User: The target is a WWE domain-containing protein from Mucorineae: MAIQWVYANGSIWTIFDKNTQQQIEALWSKHTSGWIQSSSFRGPVFVDTTQMVLIADGYSCAIARRTT
The starting nanobody, numbered sequentially along its chain, is: QVQLVESGGGLVQAGGSLRLSCAASGSTSSINDMGWYRQAPGKQRDFLAVIERDGSTMYADSVKGRFTISRDNAKNTAYLQMNSLKVEDTAVYYCAALAKLPRFKLYWGQGTQVTVSS

The two are predicted to dock like this:
Amino acid sequence: MAIQWVYANGSIWTIFDKNTQQQIEALWSKHTSGWIQSSSFRGPVFVDTTQMVLIADGYSCAIARRTT
Amino acid sequence: QVQLVESGGGLVQAGGSLRLSCAASGSTSSINDMGWYRQAPGKQRDFLAVIERDGSTMYADSVKGRFTISRDNAKNTAYLQMNSLKVEDTAVYYCAALAKLPRFKLYWGQGTQVTVSS
């Protein structure tokens, strides 16, 4: 059983890169929200683990934690 | 709601310095983080720097060492000290505030033009 983090990319769920997933998992496990560096985006993004959203420069998108 | 007003932009020669200010008003007690972005003509808006309420900072690699973000929590104001300016720093500079009302959202200023001439 493995953990996977995904974000809403238009009409599809896209899997974050491994390093980004590790950062999100760390925030989620501590019940905190925060800024992360992610190669999946053009720069740092804010991850709101309470609302399960990611806030970037000019938009937001849903994120989800899946068990695979 | 949160309103943001930038000031301090202008024309400067390459190698010069500018200091931008961003004054926040409205629901300022809800502001967590303040930051700066920029947008050059025909390009997407780029992250530059963010400063958290506790003073912790994060910078884009392209400006690290040249730009310094700071804030005065009592005045609800953020600053961007820009040194060693280059022609490629020419852009509209936007202040941003991350505020929880009741969910986290980025609020934006109107932008201030910075033009760096060679």

Model: All structures and effects on binding here are computed, not measured, and reflect how a structure prediction rates the interface.

User: The binder's D33, in CDR1, hydrogen-bonds to the target's W35. Is D33N an upgrade?

Model: No, it is predicted to be a large downgrade, with no reliable pose for the complex. Asparagine has nearly the shape of aspartate but lacks its charge, so the bond to W35 may depend on a carboxylate as its acceptor. The starting design remains the working design.

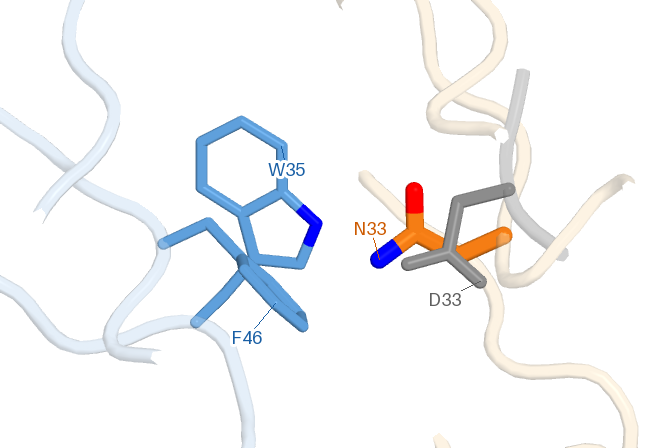
D33N beside the target's W35 and F46, with the old side chain gray, the new one orange and target residues blue. The close-ups each come from a single predicted structure, whose polar contacts are dashed; some don't hold up in repeat predictions, and the text doesn't count them.

User: If we pair D33H with L106V, should we expect the binder to improve? D33 bonds to the target's W35, and L106, in CDR3, rests against its I55.

Model: No, expect a steep decline. The variant finds no convincing placement. Histidine replaces the carboxylate with a ring and valine shortens a hydrophobic side chain, so either or both could be responsible.

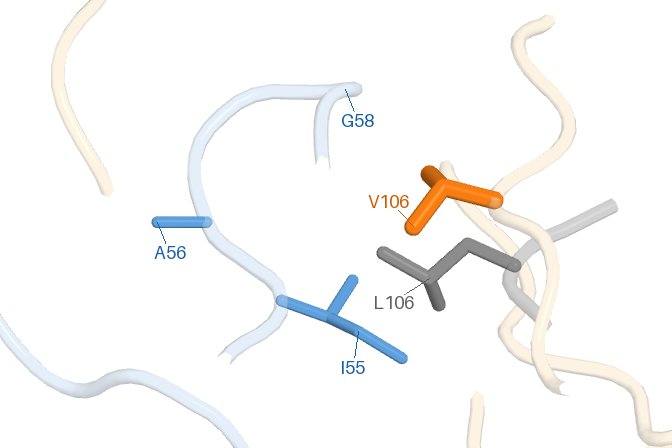
L106V with the target's I55, A56 and G58.

User: Would D33G, at the binder residue bonded to the target's W35, be expected to raise or lower binding?

Model: Lower it sharply, most likely. The predicted pose becomes uncertain. Glycine has no side chain to make the hydrogen bond, and it may also loosen CDR1.

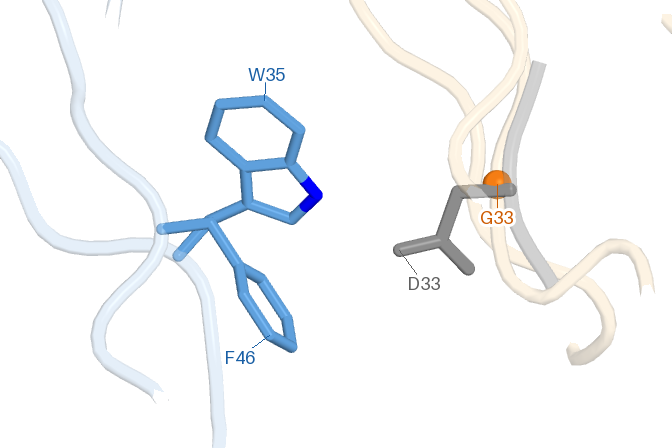
D33G near the target's W35 and F46.

User: The binder's F104, in CDR3, lies against the target's F46 and D48. Is F104Y likely to be harmful to binding?

Model: No, it is predicted to be beneficial, and this variant becomes the working design. Y104 touches the same two residues. A ring with a hydroxyl plausibly suits a patch that is part aromatic and part acidic, though no new hydrogen bond appears to explain the gain.

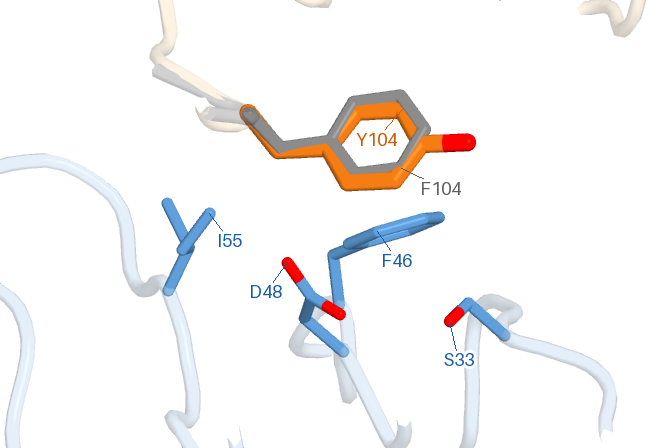
F104Y among the target's S33, F46, D48 and I55.

User: In the binder's CDR2, V50 presses against the target's W35, while E52 only grazes it. Would V50I with E52P help or hurt the interaction?

Model: Neither, really, in the prediction, so the working design stays. I50 still meets W35, and P52 makes no consistent target contact. In the binder's framework, R45 gains a salt bridge to the target's D57 while Y37 loses its contact with that residue. The substitutions may each be mild, or they may offset one another.

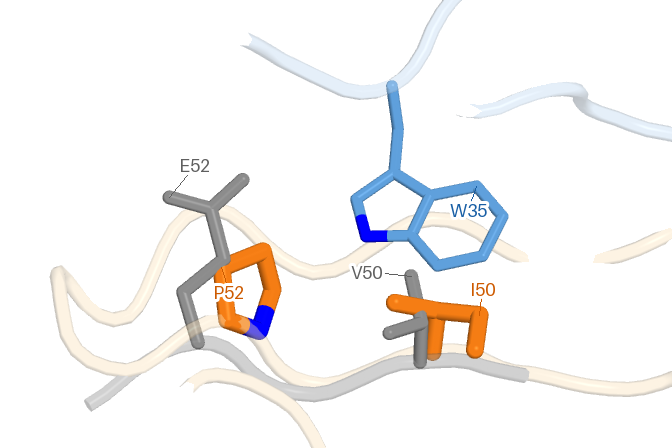
V50I and E52P beside the target's W35.

User: The binder's Y104 sits against the target's F46 and D48. Is Y104Q an upgrade?

Model: No, a major predicted downgrade, and the complex can no longer be placed with confidence. Glutamine offers polarity but no ring. Since phenylalanine and tyrosine both fit here, a broad aromatic face against F46 is probably what matters.

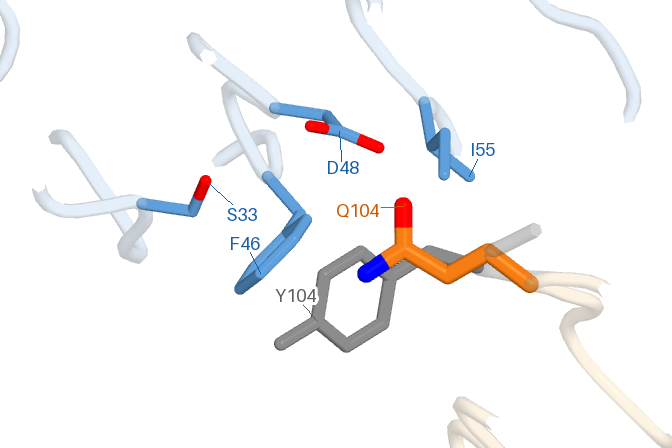
Y104Q laid onto the earlier design's pose, with the target's S33, F46, D48 and I55.

User: The binder's E52 brushes the target's W35, and L106 contacts its I55. If we introduce E52K and L106M, should we expect improvement?

Model: Yes, improvement is expected, and both substitutions join the working design. K52 still only skims W35, whereas M106 keeps I55 and also reaches W35. Methionine's long, flexible side chain may bridge the two hydrophobic residues. The charge reversal at 52 could contribute too, so neither substitution can take the credit alone.

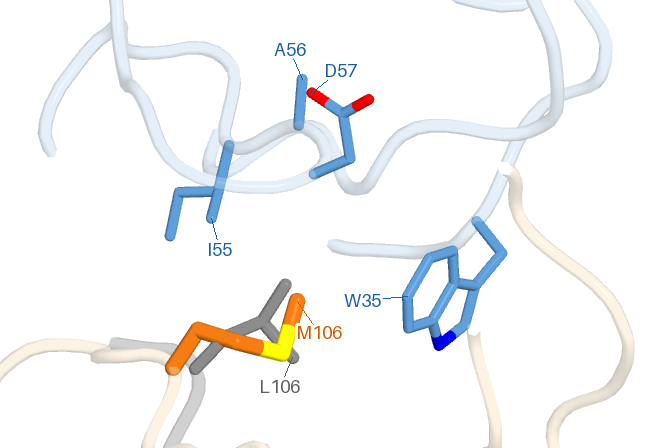
L106M with the target's W35, I55, A56 and D57.

User: Relative to the working design, would D33E raise or lower binding? The binder's aspartate still hydrogen-bonds to the target's W35.

Model: Lower it greatly, by the prediction, which gives no dependable pose. Glutamate keeps the charge but carries it one carbon farther out. Together with the asparagine result, this suggests that the position needs both the carboxylate and its short reach.

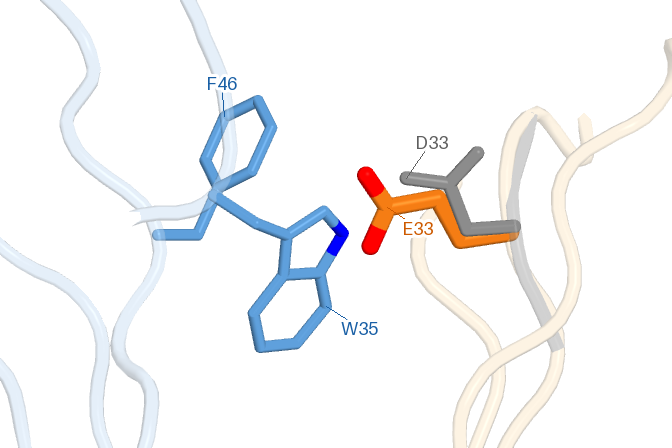
D33E laid onto the earlier design's pose, near the target's W35 and F46.

User: The binder's L98, in CDR3, leans on the target's F46. Is L98M likely to be harmful?

Model: No, it is predicted to be neutral, and the working design keeps leucine. M98 holds the F46 contact and adds I55, while the binder's Y104 picks up the target's S33. Methionine seems to supply similar hydrophobic bulk, and the extra contacts bring no clear advantage.

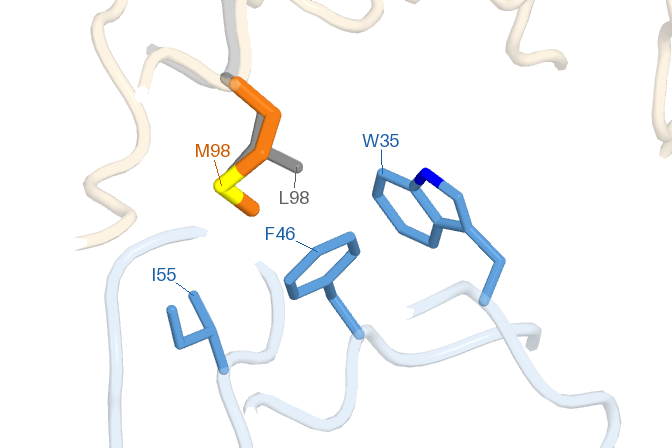
L98M among the target's W35, F46 and I55.

User: Would L98A, at that same binder contact with the target's F46, help or hurt?

Model: It is predicted to hurt badly, leaving the binding arrangement unresolved. Alanine is nonpolar but has only a methyl group, so it probably leaves a gap beside F46 that leucine or methionine can fill.

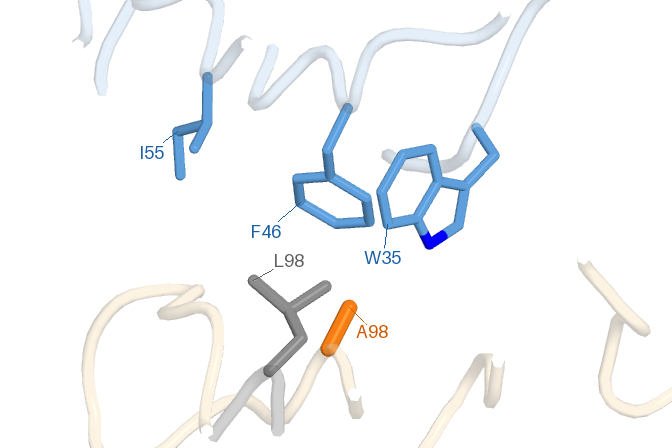
L98A with the target's W35, F46 and I55.

User: In the working design, R103 of CDR3 lies along the target's Q51 and hydrogen-bonds to it. Is R103N an upgrade?

Model: No, more of a sidegrade in the prediction, so arginine stays. N103 keeps both the contact and the hydrogen bond. Q51 is polar but uncharged, and it apparently needs neither arginine's length nor its positive charge.

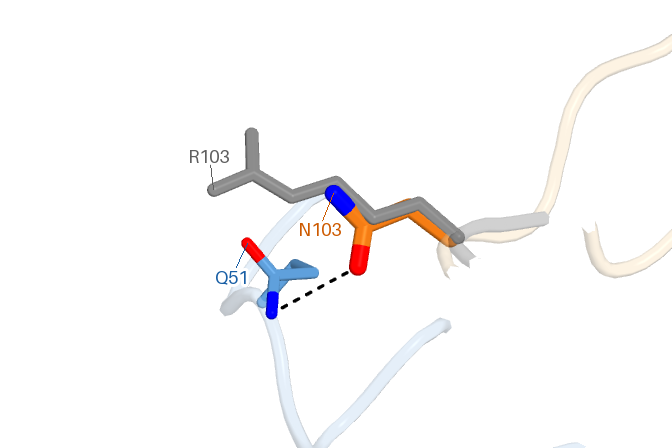
R103N beside the target's Q51.

User: The binder's M106 spans the target's W35 and I55. If we introduce M106V, should we expect the binder to improve?

Model: No, expect a large decline, with no trustworthy pose. Valine is short and branches next to the backbone, so it may miss the surface that leucine and methionine reach. Because it acts alone here, the earlier D33H and L106V result need not be due to histidine.

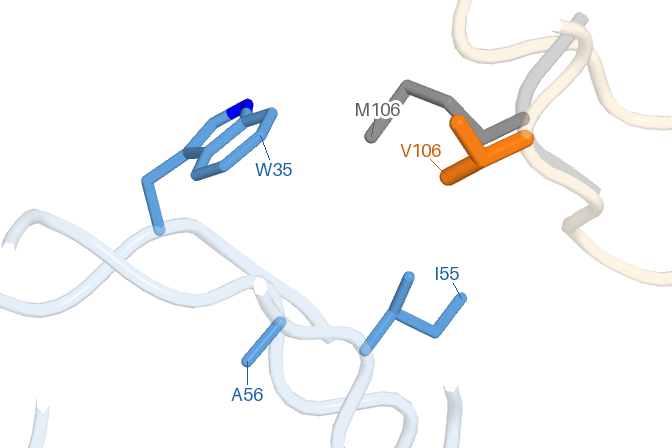
M106V near the target's W35, I55 and A56.

User: Would R103T be expected to raise or lower binding, given that the binder's arginine touches and hydrogen-bonds to the target's Q51?

Model: Neither; predicted binding is about the same, and the working design is unchanged. T103 still touches Q51 but drops the hydrogen bond. That bond therefore seems to add little, perhaps because water can satisfy the glutamine just as well.

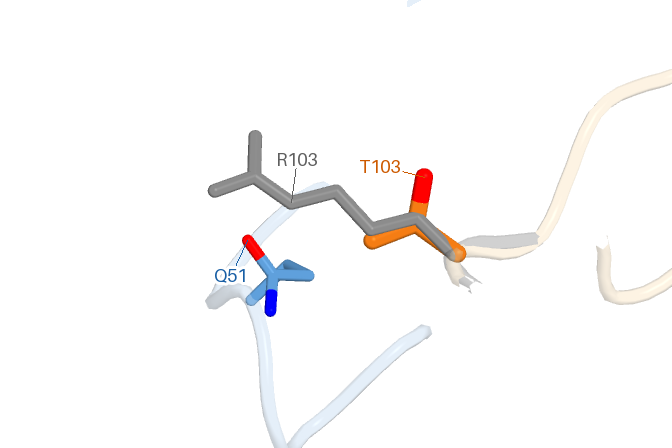
R103T beside the target's Q51.

User: The binder's D33 bonds to the target's W35, and L98 meets its F46. Is D33I with L98F likely to be harmful?

Model: Yes, the prediction is that it is very harmful, and no clear pose emerges. Isoleucine cannot make the side-chain hydrogen bond, and phenylalanine might crowd F46. Changes at 33 are already costly on their own, so this says little about whether 98 can accept a ring.

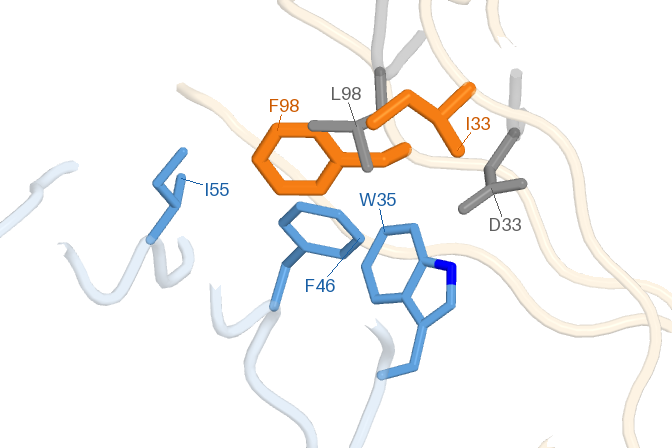
L98F and D33I with the target's W35, F46 and I55.

User: Would L98S help or hurt, where the binder's leucine contacts the target's F46?

Model: It is expected to hurt severely, and the modelled complex loses its defined arrangement. Serine is small, like alanine, and also puts a hydroxyl beside a nonpolar ring. Both results suggest that this position needs substantial hydrophobic volume.

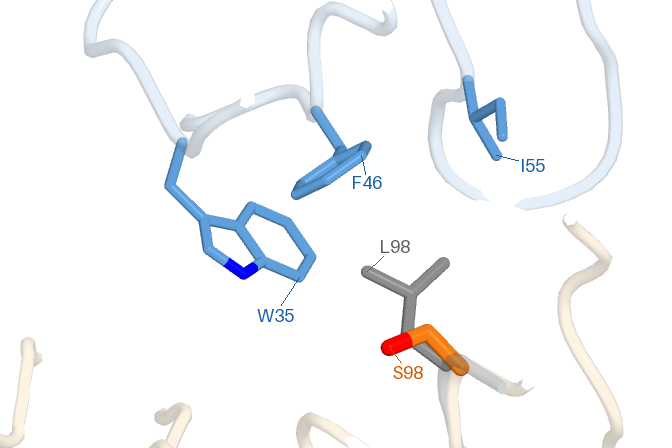
L98S laid onto the earlier design's pose, among the target's W35, F46 and I55.

User: The binder's V50 rests on the target's W35. Is V50L an upgrade?

Model: Yes, a predicted upgrade, and it enters the working design. L50 keeps the W35 contact, while the binder's nearby M58 gives up its own. Leucine branches farther from the backbone than valine or isoleucine and may fit the indole ring better, although the contacts alone do not explain the gain.

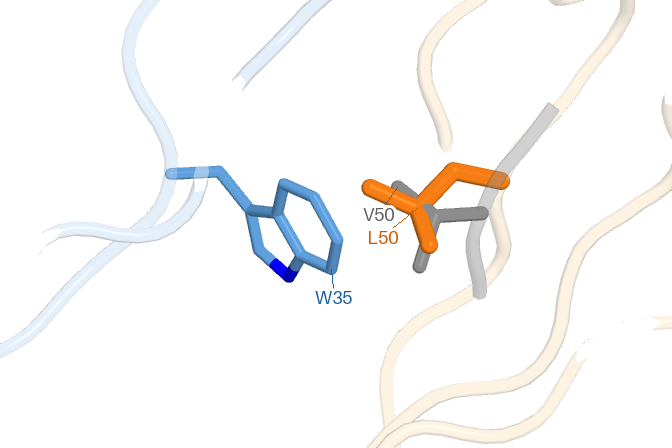
V50L against the target's W35.

User: The binder's D33 hydrogen-bonds to the target's W35, and Y104 covers its F46 and D48. If we introduce D33L and Y104K, should we expect improvement?

Model: No, expect a marked decline, with the binder's position left in doubt. Lysine could in principle pair with D48, but it removes the ring beside F46, while leucine removes the carboxylate at W35. Either loss might be enough, and this variant cannot separate them.

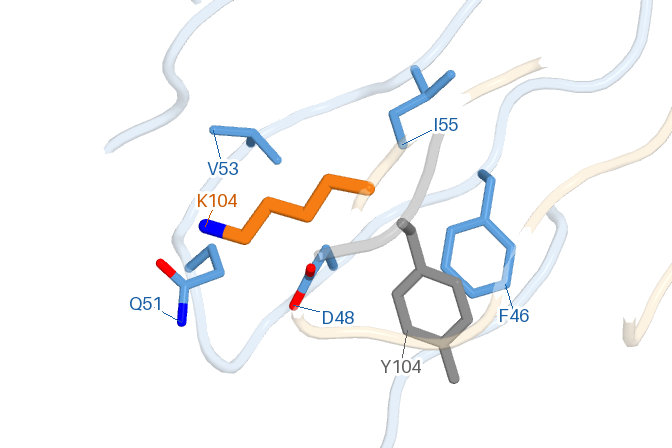
Y104K laid onto the earlier design's pose, with the target's F46, D48, Q51, V53 and I55.

User: The binder's D33 and L50 both meet the target's W35, by a hydrogen bond and by nonpolar contact respectively. Would D33E with L50Y raise or lower binding?

Model: Lower it a great deal, most likely, as the prediction settles on no credible pose. Tyrosine may be too bulky beside W35, but D33E alone has the same effect, so the cost of L50Y is unknown.

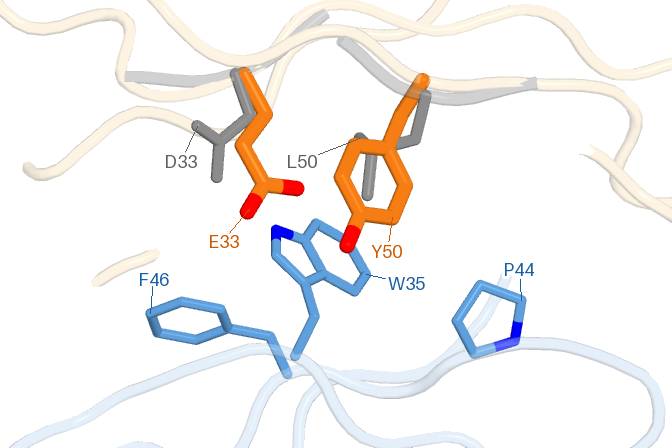
L50Y and D33E laid onto the earlier design's pose, near the target's W35, P44 and F46.

User: Which design comes out best, and what does this target want from a binder?

Model: The best carries V50L, E52K, F104Y and L106M. It is predicted to bind far better than the start, with a confidently modelled interface.
Its sequence is: QVQLVESGGGLVQAGGSLRLSCAASGSTSSINDMGWYRQAPGKQRDFLALIKRDGSTMYADSVKGRFTISRDNAKNTAYLQMNSLKVEDTAVYYCAALAKLPRYKMYWGQGTQVTVSS

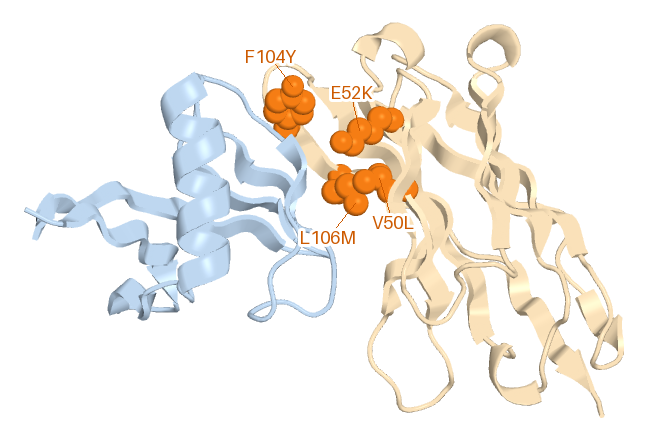
The whole final complex, with the target pale blue, the binder pale orange and the side chains that differ from the start as orange spheres.

The predictions favor a binder that covers the target's W35, F46 and I55, a hydrophobic patch on its strands, while keeping a precisely placed hydrogen bond to W35. Aspartate at binder position 33 supplies that bond. Around it, they favor leucine at 50 against W35, leucine or methionine at 98 against F46, and an aromatic ring at 104, preferably tyrosine, against F46 and D48. Position 106 suits a long hydrophobic side chain, with methionine reaching both W35 and I55, though its gain comes only in company with K52.

The target's loops meet much of the binder's framework. The binder's Q44, R45 and D46 engage the target's R42, with D46 forming a salt bridge. Its Y37, R45 and W108 surround the target's D57, with R45 forming another. Its F47 and the CDR2 residue M58 touch the target's P44, and M58 also meets Q37. None of these binder positions is varied, so their individual importance is untested. Position 103 looks permissive, with arginine, asparagine and threonine about equal beside the target's Q51.

The predictions argue against replacing the binder's D33, even with asparagine or glutamate, and against shrinking 98 to alanine or serine, shortening 106 to valine, or trading the ring at 104 for glutamine.